# Side-chain swaps in a minibinder for a UPF0235 protein

The target is UPF0235 protein LBMAG48_24980, from Planctomycetota.

Target sequence: MAHKKSPPQTEPQRKSEKPSAFAWLAAQTPTQIDIRLKVVPGSRKTEIAGTYGDRLKIKVSAPPEDGKANAAVCDLLARTLGVSPRDVAIVAGATSPEKIVRIVGNCDLGKLA

Starting binder: SPPFMSAEERIDAEFDKNFPELSGEDMKELKKEAKAFFKFMKARGNYSDEQIIKNIIKLVRQYVKQMKEEEEEEQQ

A model of the two together, with the target as the first chain:
């Protein structure tokens, strides 16, 4: 009766389809690191909220209007990594929740965890 | 020579110590990714092996936490 109701594999293809643990680290030069972001504006707190897919998820309390969420993202990353705000910039996806941020110079990437 | 480990052997050992809950397939894939990340950071020339390996463990722990959260959402 229920042959279709118990497939032997409900295949969570998560392992084979998941991006690598470091996929959020995009192309860079020896002096620059690019990070793929997923940005959630209008959040209750401004924080780095872990990895999601091939991106680092960042929540900001700033509204989604152009420029305000981006500034909040850059300020958060600069404070977290201990770098100057002038060394952190959105270089792609300025009007998208999926962005690329560029960080110039050395920093302790473990602080993003 | 002294009983020291290469960076790759140290990564293997740190993974076995820090992530015993990972399946053999996940463990193998994450070790491979970690070794590639180590090479990337080492090429920048400004990080010690110890600092890179520490960063690897922190970042993978965050990733593993995310995997567990996604599993819980799918099961209910």
């Amino acid at each position: 009766m229920a042959h279709k109701k118990s497939p032997p594999q409900t295949e969570p293809q998560r392992k084979s389809e998941k991006p690598s643990a470091f996929a959020w680290l995009a192309a860079q030069t020896p002096t620059q690191i690019d990070i793929r972001l997923k940005v959630v504006p209008g959040s209750r707190k401004t924080e780095i909220a872990g990895t999601y897919g091939d991106r680092l998820k960042i929540k900001v309390s700033a509204p989604p209007e152009d420029g305000k969420a981006n500034a909040a993202v850059c300020d958060l990353l600069a404070r977290t990594l201990g770098v100057s705000p002038r060394d952190v910039a959105i270089v792609a996806g300025a009007t998208s929740p999926e962005k690329i941020v560029r960080i110039v110079g050395n920093c302790d990437l473990g602080k993003l965890a | 020579s002294p009983p020291f480990m290469s960076a790759e052997e140290r990564i293997d050992a740190e993974f076995d110590k820090n992530f015993p809950e990972l399946s053999g397939e996940d463990m193998k894939e994450l070790k491979k990714e970690a070794k590639a990340f180590f090479k990337f950071m080492k090429a920048r020339g400004n990080y010690s092996d110890e600092q890179i390996i520490k960063n690897i463990i922190k970042l993978v722990r965050q990733y593993v936490k995310q995997m567990k959260e996604e599993e819980e959402e799918e099961q209910q």

All structures and binding changes described here are computed predictions, not laboratory measurements.

## 1. E70D

What happens when E70, in the binder's third helix, is shortened to aspartate?

Result: The swap is predicted to be neutral. E70 only grazes target Y52 and D70 makes no lasting contact, so there is probably little to lose. The starting binder remains the parent sequence, the best design so far and the basis for the next variant.

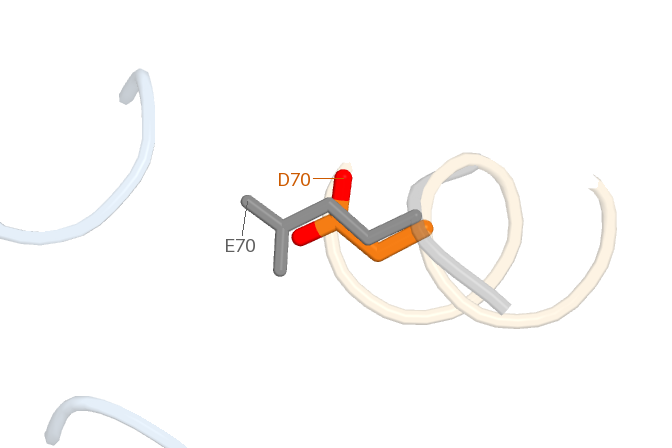
E70D, with the old binder overlaid on the new pose, the old side chain gray and the new one orange; target residues, blue in close-ups, are too distant to appear. Each close-up shows one of several predicted models, with close polar atoms joined by dashes; a bond that most other predictions lack is treated as absent in the text.

## 2. F40L

How does leucine compare with phenylalanine at position 40, in the binder's second helix?

Result: F40L is expected to enhance affinity. F40 rests against target Q28, whereas L40 hydrogen-bonds to it through the backbone, and binder R44 now touches Q28 too. The smaller side chain may let the helix settle more comfortably. F40L enters the parent sequence.

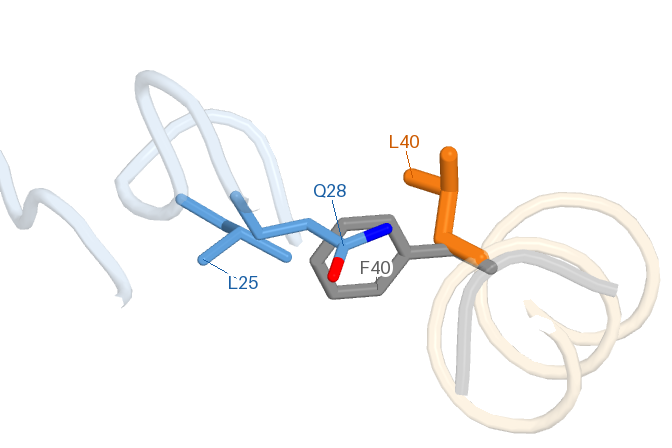
F40L beside target L25 and Q28.

## 3. E29L/N55F/Q62D

What comes of two hydrophobic swaps combined with a new acid?

Result: The modelled interface deteriorates. Binder position 29 stays out of contact. F55 reaches target W24, L112 and A113 but gives up N55's hydrogen bonds to D108 and G110, while D62 loses Q62's packing against target G50 and A113. Extra hydrophobic contact may not repay those losses, though no swap can be blamed individually. None is kept.

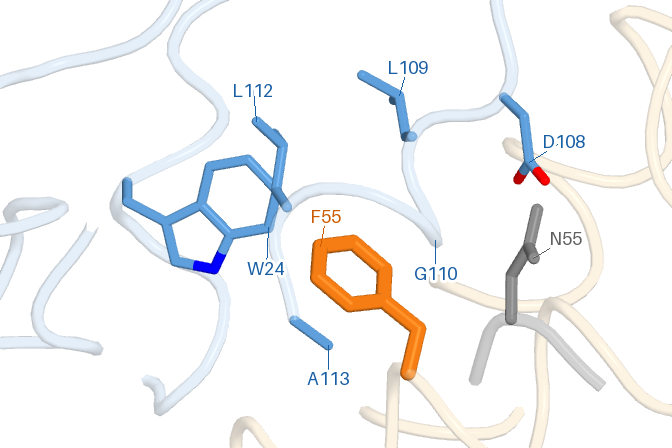
N55F among target W24, D108, L109, G110, L112 and A113.

## 4. D26Y

What does an aromatic ring do at position 26 of the binder's second helix?

Result: Predicted affinity is essentially unchanged. D26 has no regular partner, while Y26 lies against target P19, as binder E29 and L30 now do. Elsewhere, binder R44 loses a hydrogen bond to the target Q32 backbone, so gains and losses may cancel. The parent sequence keeps D26.

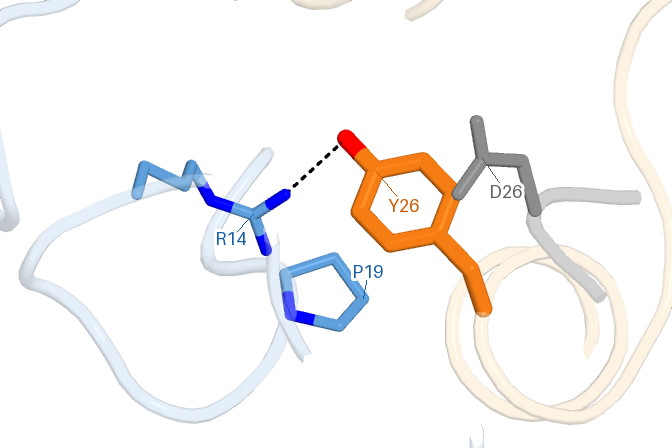
D26Y with target R14 and P19.

## 5. Y47Q

How does glutamine fare in place of Y47, in the loop between the binder's second and third helices?

Result: The predicted gain is large. Y47 packs against target C107 and hydrogen-bonds to its backbone; Q47 bonds to target D108 instead. A flexible amide plausibly suits this acidic spot better than a bulky ring. Binder F37 also gains target W24, and binder Q66 engages A49 and G50, although L40's backbone bond disappears. Y47Q is carried forward.

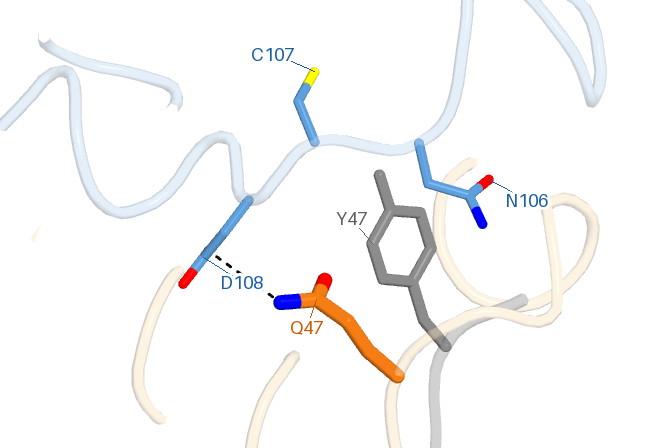
Y47Q next to target N106, C107 and D108.

## 6. F37I

What if F37, in the binder's second helix, becomes isoleucine?

Result: F37I is expected to reduce affinity sharply. F37 spans target F22, W24 and L25, but I37 reaches only F22. The binder shifts, and its Q66 leaves target A49 and G50. Hydrophobicity alone seems insufficient: this patch probably needs the ring's breadth. F37 stays.

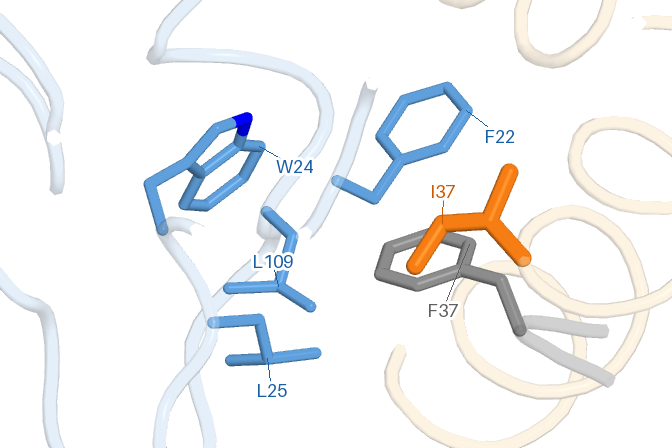
F37I with target F22, W24, L25 and L109.

## 7. A34W

What is the effect of tryptophan one helical turn earlier, at binder position 34?

Result: A34W is predicted to be severely damaging. A34 just brushes target F22, and with W34 the complex cannot be modelled reliably. Crowding by the large indole is a plausible cause, but there are no trustworthy contacts to confirm it. The swap is dropped.

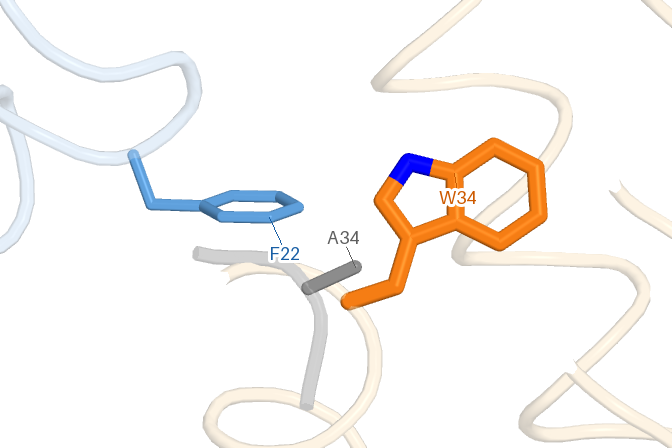
A34W near target F22.

## 8. L40M

How does the longer, unbranched methionine behave at binder position 40?

Result: The swap is predicted to be tolerated, with no clear gain. M40 packs against target L25 and Q28, which L40 only skims in this parent sequence, while binder Q66 loses its bond to the target A49 backbone. Either aliphatic side chain appears to fit, and L40 is retained.

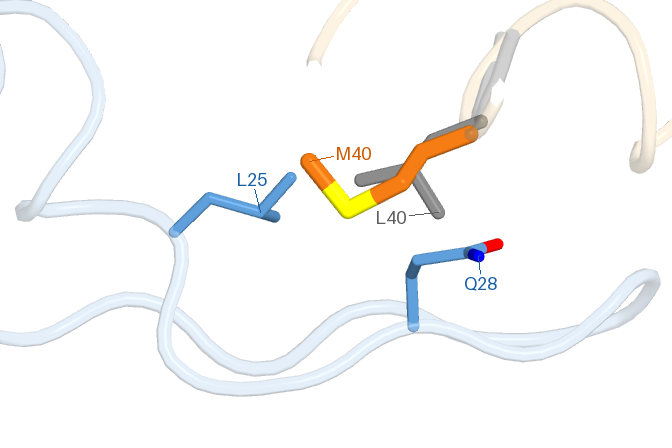
L40M beside target L25 and Q28.

## 9. D26Y/Q51K/Y63F

What happens when D26Y joins two swaps in the binder's third helix?

Result: A large loss is predicted. Y26 finds no stable partner, K51 turns a glancing contact with target D108 into a salt bridge, and F63 keeps Y63's contact with target A21 while adding S20. Binder Q66 again loses its bond to A49, but that also happens with the tolerated L40M, so the contacts leave this outcome unexplained. The parent sequence stands.

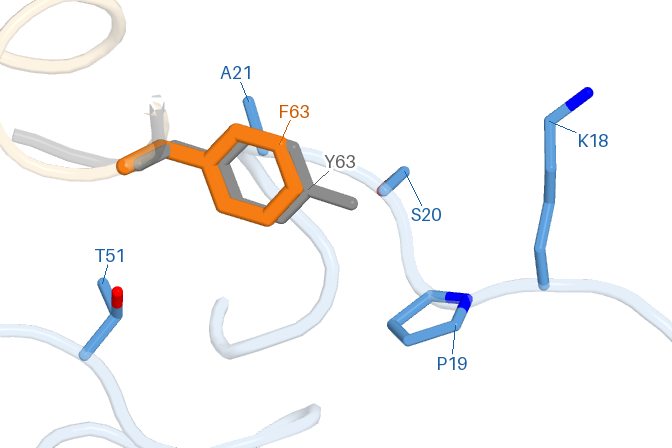
Y63F with target K18, P19, S20, A21 and T51.

## 10. R44Q

What does neutral glutamine do in place of R44, in the binder's second helix?

Result: The modelled interface deteriorates badly. R44 hydrogen-bonds to the backbone of target T29, while Q44 makes a backbone-mediated bond with target N106 instead. Arginine's reach and its guanidinium group, a good partner for backbone carbonyls, may both matter. R44 is kept.

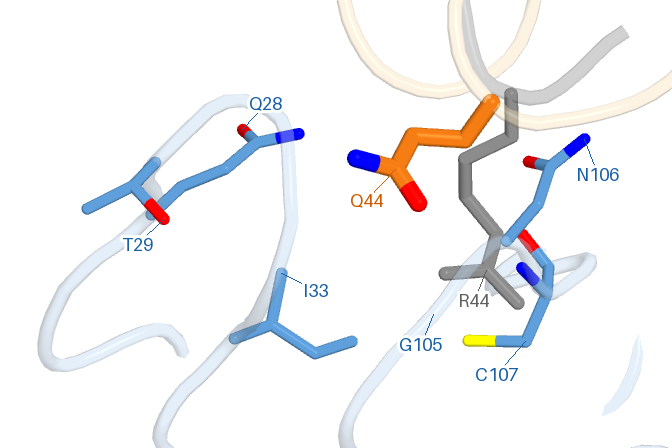
R44Q, with the old binder overlaid on the new pose, near target Q28, T29, I33 and G105 to C107.

## 11. R44N

And asparagine at the same binder position?

Result: R44N is expected to reduce affinity greatly. N44 leans on target Q28 and makes no bond to T29. A short, neutral amide seems unable to do arginine's job, and the swap is discarded.

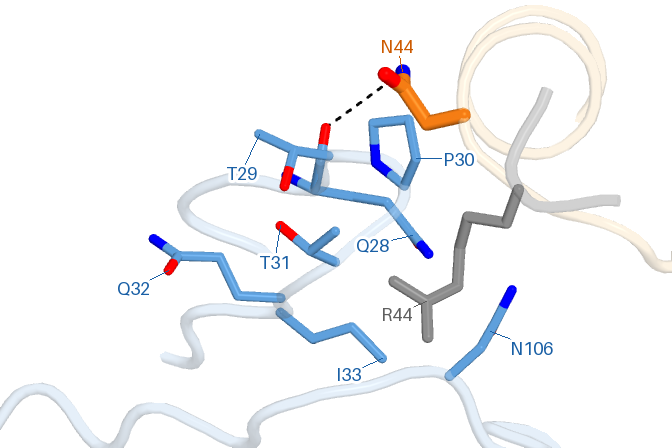
R44N with target Q28 to I33 and N106.

## 12. D26H/L30E/R44K

How does lysine at binder position 44 fare alongside two more swaps in the same helix?

Result: The combination brings a heavy predicted loss. H26 meets target K18, and E30 turns L30's faint contact with target A21 into packing and a hydrogen bond. K44 trades target T29 for I33 and N106. The binder moves, breaking the bonds from its E33 and Q66 to the target backbone. Positive charge alone may not replace arginine, but the other swaps could contribute. None is adopted.

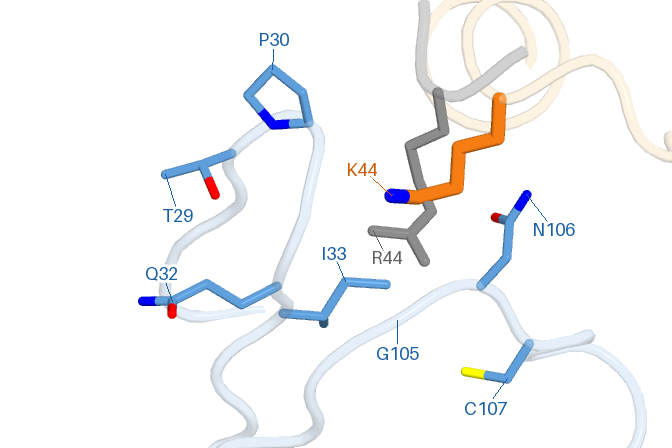
R44K with target T29, P30, Q32, I33 and G105 to C107.

## 13. F37Y/L59E/Q66N

What follows from adding a hydroxyl at binder position 37, an acid at 59 and a shorter amide at 66?

Result: The variant is predicted to be highly damaging. No dependable binding mode emerges, so its contacts are unknown. In the parent sequence, F37 and L59 both cover target F22 and W24, and Q66 holds target A49 and G50. Burying glutamate against aromatic rings would probably be costly, though that swap is not tested alone. All three are set aside.

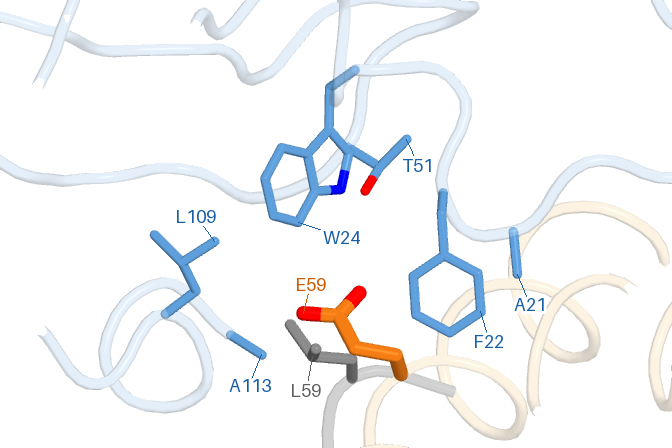
L59E with target A21, F22, W24, T51, L109 and A113.

## 14. R44Y/N55Y/E71Q

What do tyrosines at binder positions 44 and 55 do, together with a neutral residue at 71?

Result: Predicted affinity falls steeply. Y44 lies against target Q28, P30 and I33 without bonding to T29. Y55 exchanges N55's bond to target D108 for one to the L109 backbone, and position 71 remains away from the target. The binder shifts, and its E33 loses the bond to target A21. The rings may be poor substitutes for the original polar groups, but their effects cannot be separated. The parent sequence is unchanged.

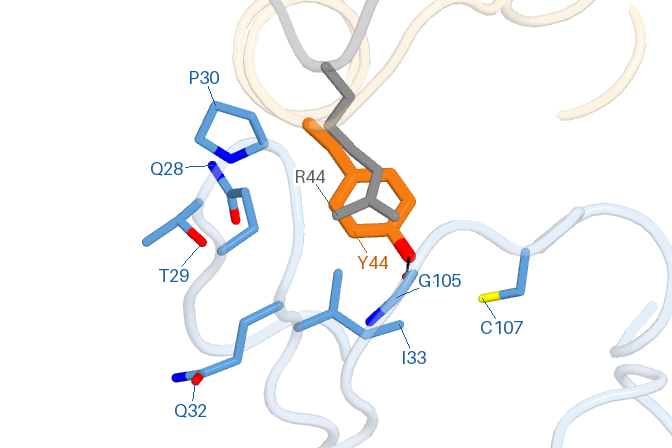
R44Y with target Q28, T29, P30, Q32, I33, G105 and C107.

## 15. L30R/L40F/Y63R

What happens with arginines at binder positions 30 and 63, and phenylalanine restored at 40?

Result: The modelled interface deteriorates drastically. The binder cannot be placed with confidence. In the parent sequence, L30 and Y63 both lie by target A21, a small nonpolar residue that may suit two long cations poorly. L40F also reverses an earlier predicted gain. The cause remains uncertain, and the variant is dropped.

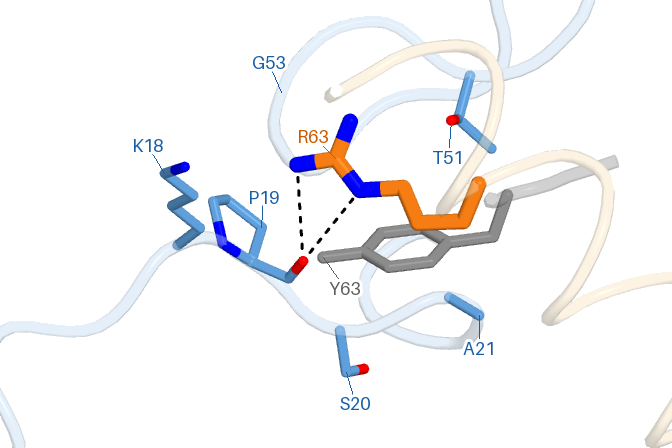
Y63R with target K18 to A21, T51 and G53.

## 16. A34S/K54R/V60I

What do three conservative swaps across the binder's second and third helices achieve?

Result: Together they are predicted to be advantageous. S34 grazes target F22 as alanine does, position 54 stays out of contact, and I60 keeps V60's contact with F22. Binder R44 gains target I33, while binder E33, F37 and Q66 each lose a contact. Isoleucine's extra carbon may fit more snugly against F22, but the contacts single out no swap. All three are kept.

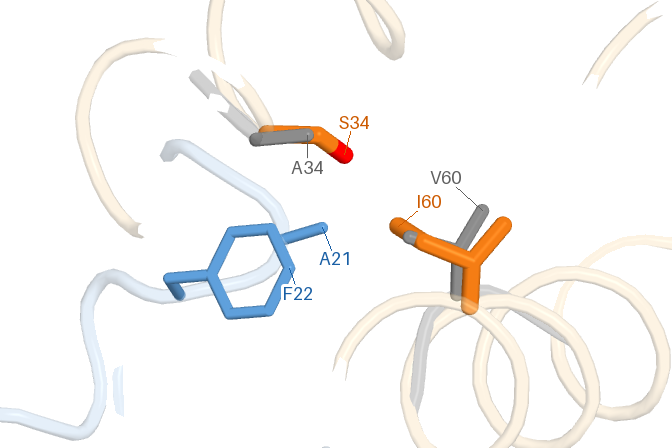
V60I and A34S with target A21 and F22.

## What this target wants from a binder

The best design carries A34S/F40L/Y47Q/K54R/V60I. Its interface is modelled with confidence, and its predicted gain over the start is large.

Final binder: SPPFMSAEERIDAEFDKNFPELSGEDMKELKKESKAFFKLMKARGNQSDEQIIRNIIKLIRQYVKQMKEEEEEEQQ

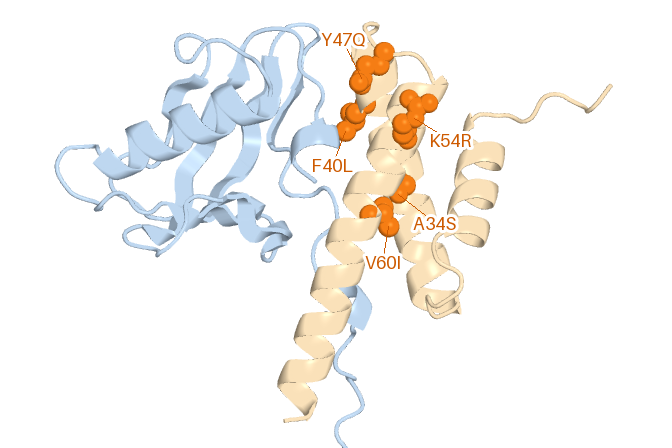
The final complex, with the target pale blue, the binder pale orange and the changed side chains as orange spheres.

The predictions favor hydrophobic cover for target F22, W24, L25 and L109, supplied by binder F37, M41, L59 and I60. Position 37 appears to need a broad ring, while position 40, beside target Q28, prefers leucine or, about equally, methionine. Binder Y63 rests on target A21.

Around that core, the models favor polar side chains: binder E33 bonds to the target A21 backbone, N46 to target N106, and N55 to target D108. Glutamine is strongly preferred to tyrosine at binder position 47, although its own bond to D108 is not evident in the final model. Position 44 favors arginine, since every variant replacing it shows a large predicted loss. In the final model it packs against target Q28, P30 and I33, so its value may extend beyond the T29 bond.

The predictions argue against bulk at binder position 34, where alanine and serine both fit, and against isoleucine at 37. Less certainly, because the swaps come in groups, they disfavor aromatics at 55, an acid at 59 and arginines at 30 and 63. Extra contacts are not enough on their own, especially when they come at the cost of the binder's position over target F22 and W24.